# Reshaping a nanobody against an SMI1/KNR4 family protein

The binder covers a surface of strands, loops and part of a helix, where acidic and basic side chains mix with tyrosines and leucines. The target is an SMI1/KNR4 family protein from Micromonosporaceae, possibly a single domain of it.

Target: MDDLTRADLENVLPREGFAPDSYRLHGGIGANECYVLDLGPAGLEVYYSERGMKGSLRVFRTEGEACTYFLELLRRDLTTRRQQ

Starting nanobody: EVQLVESGGGLVQPGGSLRLSCAASGFTVGSYLVSWVRQAPGKGLEWIGRIRSSGATSYNPSLKSLVTISRDNSKNTLYLQMNSLRAEDTATYYCARPIFSRNAPFSPDDRYNFYWGQGTTVTVSS

The two are predicted to dock like this:
């Protein structure tokens, strides 16, 4: 199976140098000012969390689609990399 | 209307210091994550660092020893202190804030996912 999972991203994101405080892979409770991947009622949700609100929410039917989009989103945002 | 206005750039000698300002209007600077970014002539954008609403800061590891970000909420302004400047630090410096949107997806062109200032130019030259 060549689809990305959240478990895969747990290894990929630190290896590519993404700042740990820039993302959450397992839900957004308590998240703020970071990208969130979470299982929601209609599927896998990807959004930017700010003050308890979901910005630019997208919902995906499969974990593979959500994880691929999430990785591409983080790669495009120049502020998510180069964190110790 | 959200606006960011950078200032404090200019000509400085190698080894010198500058403090840049980012004056915000249309939003409370202490309620958002705001970043400093620079672009050297003919180069791509380089992230310098950010300050969160909490006041917590994070920096590009290659620049961490040279820069400090601070915020004065009473003036709705961020600052970038730069020390030990070298010619390679010659760039236009911007502050940028993520655009919050409840109903629109992120743009594939990341420049449209932030509010940007016009930039302030720092020239480091002997």
């Amino acid at each position: 199976m060549d689809d990305l999972t959240r478990a895969d991203l747990e290894n990929v994101l630190p290896r590519e140098g993404f700042a740990p405080d820039s993302y959450r892979l397992h839900g957004g409770i308590g998240a703020n000012e970071c990208y969130v991947l979470d299982l929601g009622p209609a599927g896998l949700e990807v959004y930017y969390s700010e003050r308890g609100m979901k910005g630019s929410l997208r919902v995906f039917r499969t974990e593979g689609e959500a994880c691929t989009y999430f990785l591409e989103l983080l790669r495009r945002d120049l502020t998510t990399r180069r964190q110790q | 209307e959200v606006q960011l206005v950078e200032s404090g750039g200019g000509l400085v000698q190698p080894g010198g210091s500058l403090r840049l300002s980012c004056a915000a209007s249309g939003f409370t600077v202490g309620s958002y994550l705001v970043s400093w970014v620079r672009q050297a002539p003919g180069k791509g954008l380089e992230w310098i660092g950010r300050i969160r609403s909490s006041g917590a800061t994070s920096y590009n590891p290659s620049l961490k020893s040279l820069v400090t970000i601070s915020r004065d909420n009473s003036k709705n302004t961020l600052y970038l202190q730069m020390n030990s400047l070298r010619a390679e630090d010659t760039a236009t410096y911007y502050c940028a804030r993520p655009i919050f949107s409840r109903n629109a997806p992120f743009s594939p062109d990341d420049r449209y996912n932030f509010y940007w200032g016009q930039g302030t130019t720092v020239t480091v030259s002997s």

All structures and binding changes here are computational predictions, not experimental observations. Numbering runs sequentially along each chain, without an antibody scheme. Every substitution is made in the binder, on the best design so far, called the current lead.

## Arginine in place of Leu33

Q: Leu33 in CDR1 rests against target Glu33 and hydrogen-bonds to it through its own backbone. Is arginine here a gain-of-affinity substitution?

A: No, predicted affinity falls sharply, and no reliable pose emerges. Despite the opposite charge nearby, arginine may fit this spot poorly.

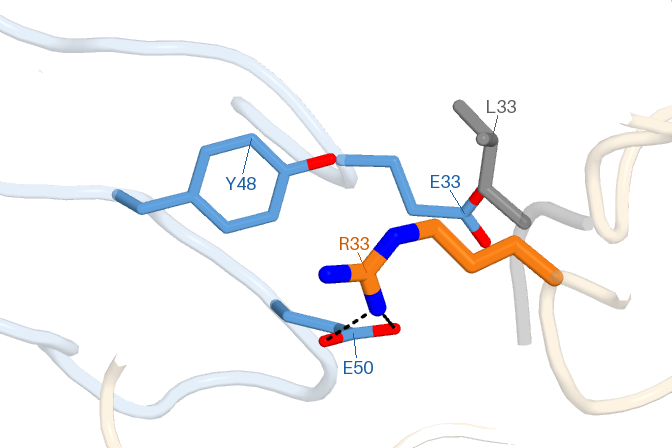
Arginine (orange) in place of Leu33 (gray), with target Glu33, Tyr48 and Glu50 (blue). In every panel, a dashed line is a polar contact in that particular model; the description keeps to bonds found in a majority of the models.

## Threonine in place of Ser31, leucine in place of Arg52

Q: Ser31 in CDR1 grazes target Glu33 and Arg51. Arg52 in CDR2 forms salt bridges with target Asp21 and Glu33 and hydrogen-bonds to their backbones. Is binding gained or reduced with this pair?

A: Greatly reduced, the model predicts, leaving the pose uncertain. Leucine cannot reproduce arginine's polar contacts, a likely but unisolated cause.

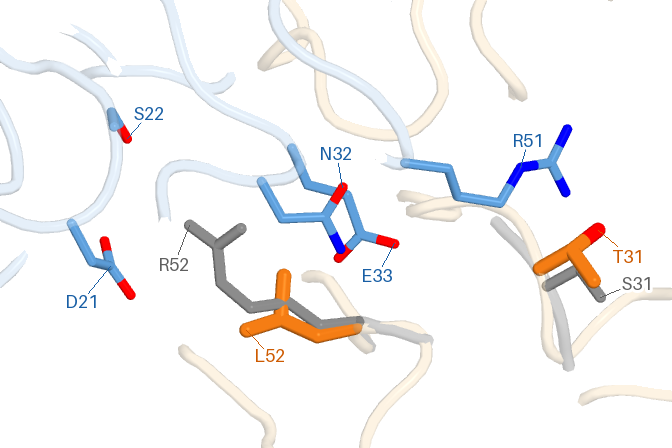
Threonine at 31 and leucine at 52, overlaid on the earlier pose near target Asp21, Glu33 and Arg51.

## Tryptophan in place of Ser31, aspartate in place of Arg52

Q: Ser31 makes only glancing contact, while Arg52 engages two target acids. Is this variant a worse binder than the current lead?

A: Yes, it is predicted to bind far worse and cannot be placed confidently. Aspartate probably repels those acids, though tryptophan's bulk may contribute.

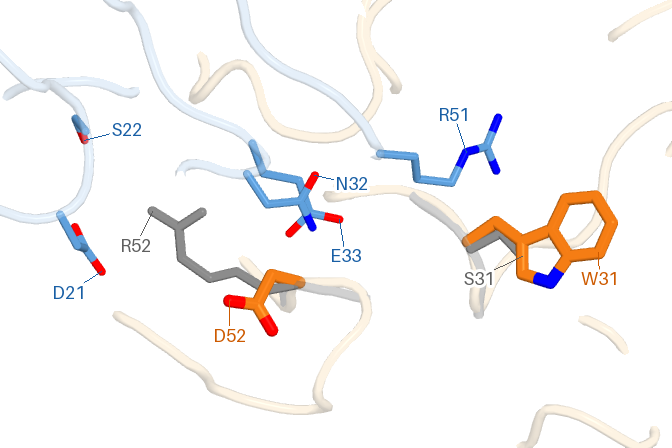
Tryptophan at 31 and aspartate at 52, overlaid on the earlier pose near target Asp21, Glu33 and Arg51.

## Serine in place of Leu33

Q: Leu33 lies against target Glu33. Would the smaller serine disrupt binding?

A: Yes, modelled binding is disrupted, with no dependable pose. Serine can still offer a backbone hydrogen bond, so leucine's nonpolar packing is probably what is missed.

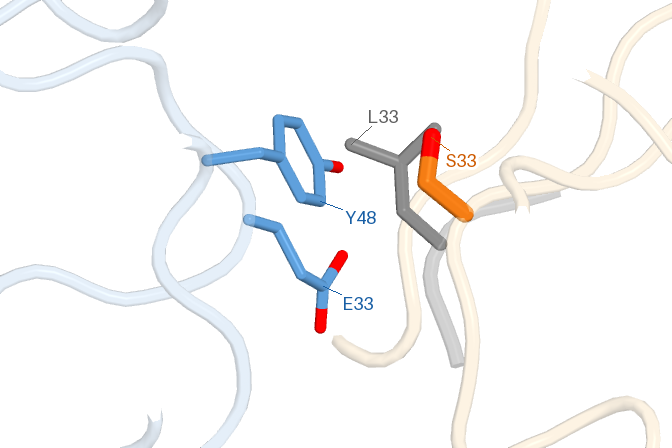
Serine in place of Leu33, with target Glu33 and Tyr48.

## Lysines in place of Tyr32 and Phe106

Q: Tyr32 in CDR1 contacts target Glu50 and hydrogen-bonds to Arg51. Phe106 in CDR3 nestles among target Tyr35, Tyr48, Ser56 and Leu73. Is binding enhanced in this variant?

A: No, predicted binding is essentially unaltered, and the current lead stays. Lys32 forms a salt bridge with target Glu50 but sits near the like-charged Arg51, while Lys106 has no steady contact. Binder Asp109 gains a salt bridge with target Arg76. The new charge pairs may offset lost packing and hydrogen bonds.

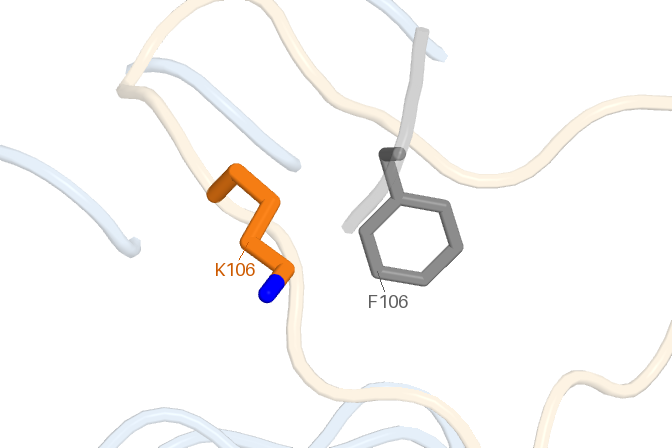
Lysine in place of Phe106, with the old binder overlaid on the new pose and no target residue close enough to draw.

## Arginine in place of Ser53

Q: Ser53 in CDR2 hydrogen-bonds to target Glu33 through both backbone and side chain. Is arginine here a gain-of-affinity substitution?

A: No, computed affinity drops steeply and the pose is unresolved. Arginine is probably too long for a place where a small hydroxyl already reaches the acid.

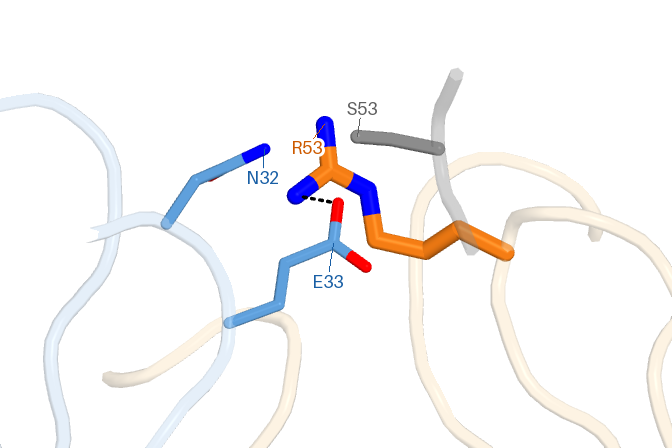
Arginine in place of Ser53, with target Asn32 and Glu33.

## Asparagine in place of Leu33, tryptophan in place of Pro105

Q: Leu33 contacts target Glu33, and Pro105 in CDR3 brushes target Ser56. Is binding gained or reduced with these substitutions?

A: Reduced, by prediction, with no trustworthy pose. This fits a preference for leucine over polar residues at binder position 33, although tryptophan's share is unknown.

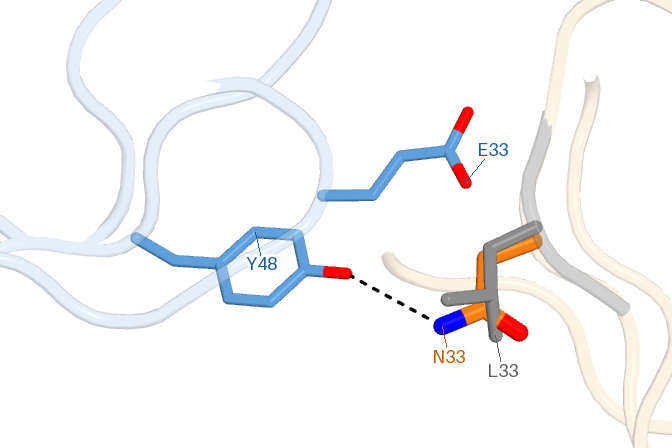
Asparagine in place of Leu33, with target Glu33 and Tyr48.

## Lysine in place of Phe100, arginine in place of Asp110

Q: In CDR3, Phe100 covers target Glu50, Met53, Lys54 and Gly55, while Asp110 touches target Arg76 near the like-charged Asp77. Is this variant a worse binder than the current lead?

A: Yes, it is expected to bind worse. Lys100 only skims target Glu50 and Gly55, Arg110 still touches target Arg76, and binder Phe106 loses target Tyr48. Lost aromatic packing plausibly outweighs any relief of repulsion.

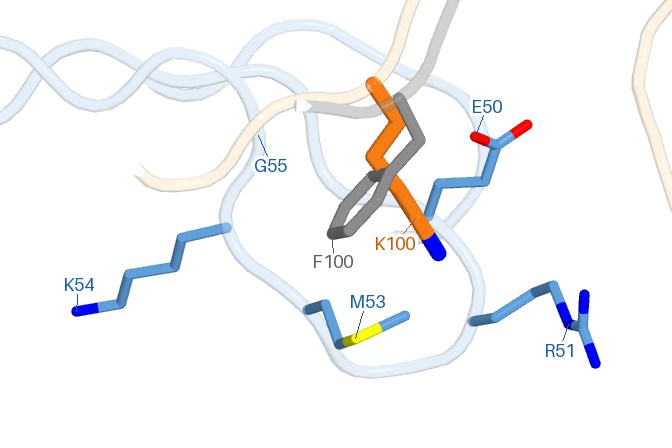
Lysine in place of Phe100, with target Glu50, Met53, Lys54 and Gly55.

## Arginine in place of Ser53, histidine in place of Phe114

Q: Ser53 hydrogen-bonds to target Glu33, and Phe114 in CDR3 leans on target Thr79. Would this pair disrupt binding?

A: Yes, predicted binding is severely disrupted, without a credible pose. Arginine at 53 is already very costly alone, so little can be inferred about histidine.

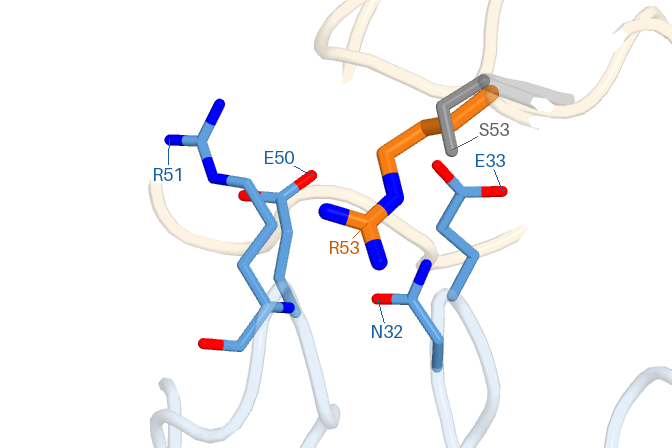
Arginine in place of Ser53, overlaid on the earlier pose near target Asn32 and Glu33.

## Threonine in place of Phe106

Q: Phe106 sits against target Tyr35, Tyr48, Ser56 and Leu73. Is binding enhanced by the threonine variant?

A: No, modelled binding is greatly diminished and the placement uncertain. Threonine probably covers too little of this largely nonpolar patch. Yet lysine here is tolerated alongside binder Lys32, so losing the ring can apparently be compensated.

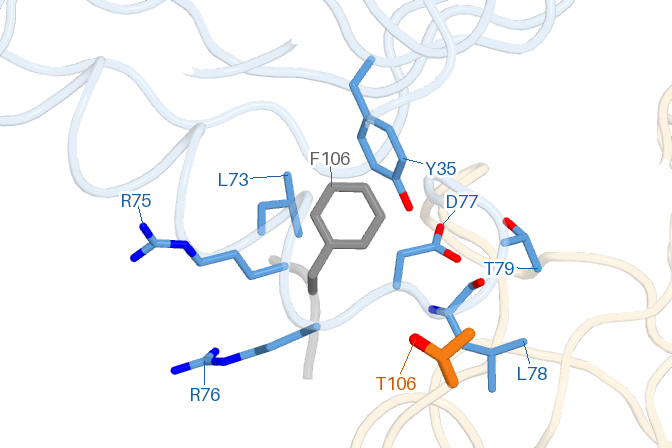
Threonine in place of Phe106, overlaid on the earlier pose near target Tyr35, Leu73 and Arg76.

## Threonine in place of Phe100, proline in place of Phe114

Q: Phe100 lies across the target strand around Met53, and Phe114 meets target Thr79. Are these gain-of-affinity substitutions?

A: No, together they sharply reduce predicted affinity, and no convincing pose remains. Removing both rings probably costs packing, and proline may also distort CDR3.

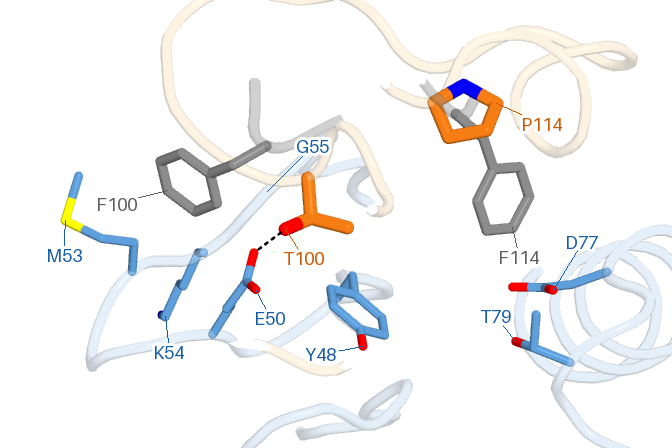
Threonine at 100 and proline at 114, with target Glu50, Met53 and Thr79.

## Serine in place of Arg52

Q: Arg52 bridges target Asp21 and Glu33. Is binding gained or reduced with serine?

A: Heavily reduced in the prediction, with no reliable pose. This substitution isolates position 52 and suggests that the acidic patch needs a long, positive partner.

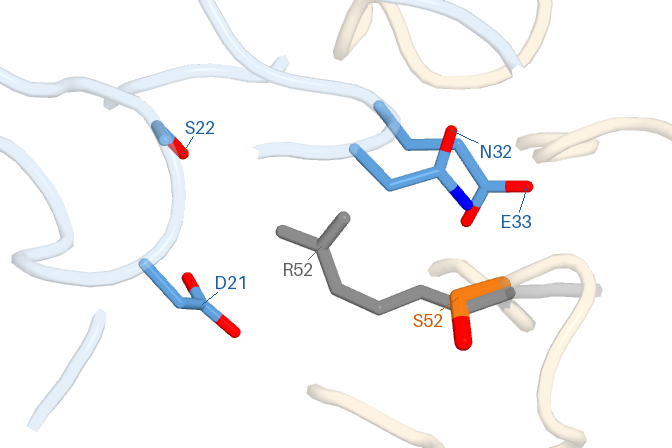
Serine in place of Arg52, overlaid on the earlier pose near target Asp21 and Glu33.

## Aspartate in place of Ser31, asparagine in place of Ser58

Q: Ser31 grazes target Glu33 and Arg51, and Ser58 in CDR2 just reaches target Gln83. Is this variant a worse binder than the current lead?

A: No, it is predicted to bind better and becomes the current lead. Asp31 keeps the same faint contacts, and Asn58 brushes target Asp21. Attraction between Asp31 and target Arg51 may help, but these contacts do not explain the gain.

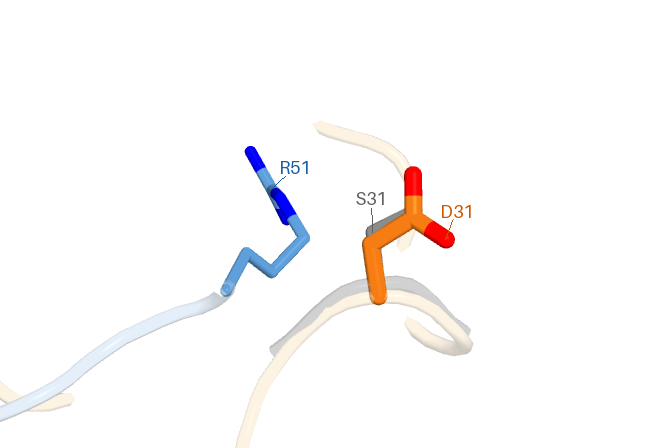
Aspartate in place of Ser31, with target Arg51.

## Arginine in place of Pro98

Q: Pro98 in CDR3 rests on target Tyr48. Would arginine disrupt binding?

A: No, it enhances predicted binding and is carried forward. Arg98 keeps that contact, hydrogen-bonds to target Tyr35 and forms a salt bridge with target Asp77. Binder Asp110 and Phe114 also gain contact with target Leu78. Arginine probably succeeds by reaching polar partners that proline cannot.

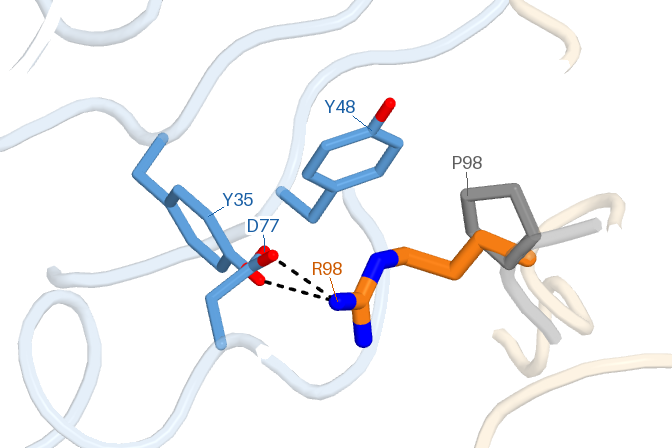
Arginine in place of Pro98, with target Tyr35, Tyr48 and Asp77.

## Lysine in place of Arg52, tyrosine in place of Ser101

Q: Arg52 pairs with target Asp21 and Glu33, while Ser101 in CDR3 shares a backbone-to-backbone hydrogen bond with target Ser56. Is binding enhanced in this variant?

A: Yes, computed binding is enhanced, and both substitutions join the current lead. Lys52 keeps the salt bridge to target Asp21, loses the one to Glu33 and hydrogen-bonds to the backbones of target Asp21 and Asn32. Tyr101 preserves the backbone bond, and binder Pro105 now meets target Arg58. Retaining positive charge probably makes lysine acceptable, but neither substitution can be credited alone.

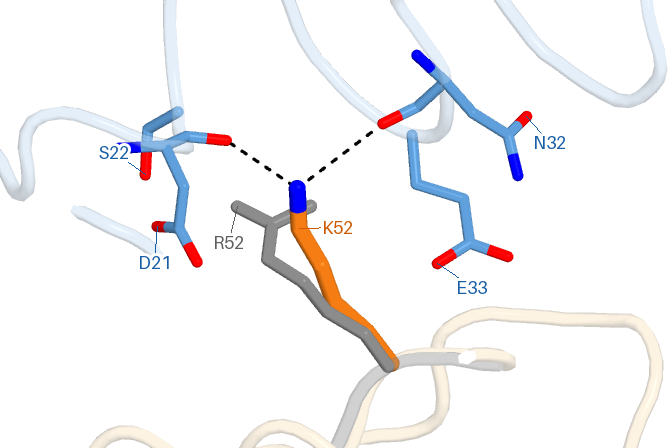
Lysine in place of Arg52, with target Asp21, Asn32 and Glu33.

## Threonine in place of Phe100, tyrosine in place of Phe106

Q: Phe100 covers target Glu50 and Met53 through Gly55, while Phe106 contacts target Tyr48, Ser56 and Leu73. Are these gain-of-affinity substitutions?

A: No, predicted affinity falls greatly. The pose shifts, with Thr100 against target Tyr48 and Glu50, and Tyr106 against target Ser56 and Arg58. Losing nonpolar contact with target Met53 and Leu73 is a plausible cause, though the two effects cannot be separated.

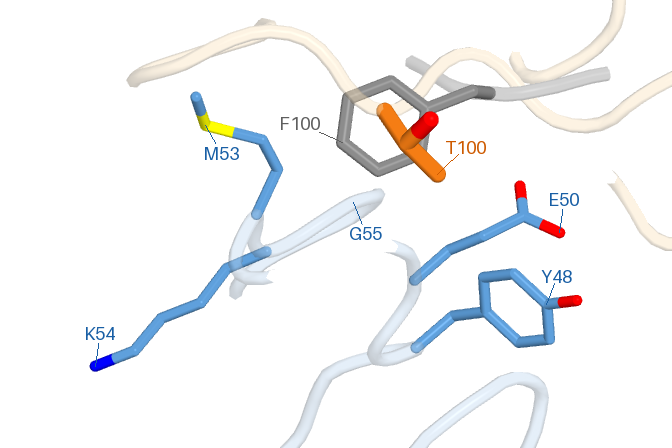
Threonine in place of Phe100, with target Tyr48, Glu50 and Met53.

## Leucine in place of Phe100, threonine in place of Phe114

Q: Phe100 spans target Glu50, Met53, Lys54 and Gly55, and Phe114 touches target Thr79. Is binding gained or reduced with this pair?

A: Much reduced, according to the model. The binder shifts, Leu100 retains only target Glu50 and Gly55, and Thr114 makes no lasting contact. A flat ring may matter beyond hydrophobicity at 100, although the change at 114 could also be responsible.

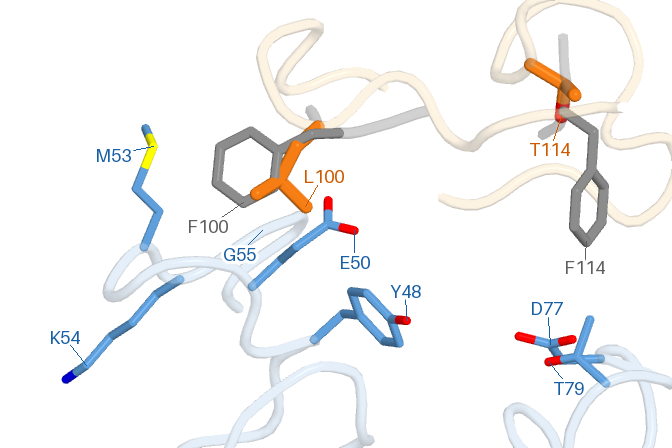
Leucine at 100 and threonine at 114, with target Glu50, Gly55 and Thr79.

## The resulting design

The best design overall has aspartate in place of Ser31, lysine in place of Arg52, asparagine in place of Ser58, arginine in place of Pro98 and tyrosine in place of Ser101.

Final nanobody: EVQLVESGGGLVQPGGSLRLSCAASGFTVGDYLVSWVRQAPGKGLEWIGRIKSSGATNYNPSLKSLVTISRDNSKNTLYLQMNSLRAEDTATYYCARRIFYRNAPFSPDDRYNFYWGQGTTVTVSS

It is predicted to bind far better than the start, with a confidently modelled interface. In this complex, binder Asp31 forms a salt bridge with target Arg51, and binder Asn58 hydrogen-bonds to target Arg82.

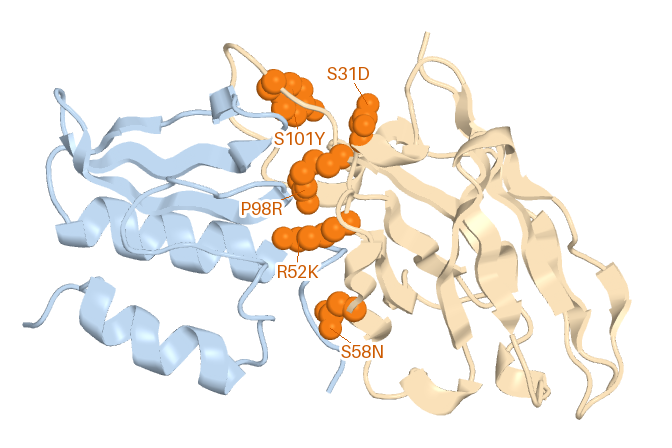
The final complex, with the target pale blue, the binder pale orange and the substituted side chains as orange spheres.

## What this target wants from a binder

The predictions favor precisely placed positive charges on the binder: lysine or arginine at 52 facing target Asp21, and arginine at 98 reaching target Tyr35 and Asp77. Around target Glu33, they favor the binder's nonpolar Leu33 and small, hydrogen-bonding Ser53.

They also favor keeping the CDR3 phenylalanines: 100 over target Met53 through Gly55, 106 against target Tyr48 and Leu73, and 114 on target Thr79. The evidence for Phe100 and Phe114 comes only from paired substitutions, as does that for binder Asp31, Asn58 and Tyr101.

The predictions argue against removing the positive charge at 52, putting polar residues at 33, shrinking the CDR3 rings, or adding arginine at 33 or 53 merely because a target acid lies nearby.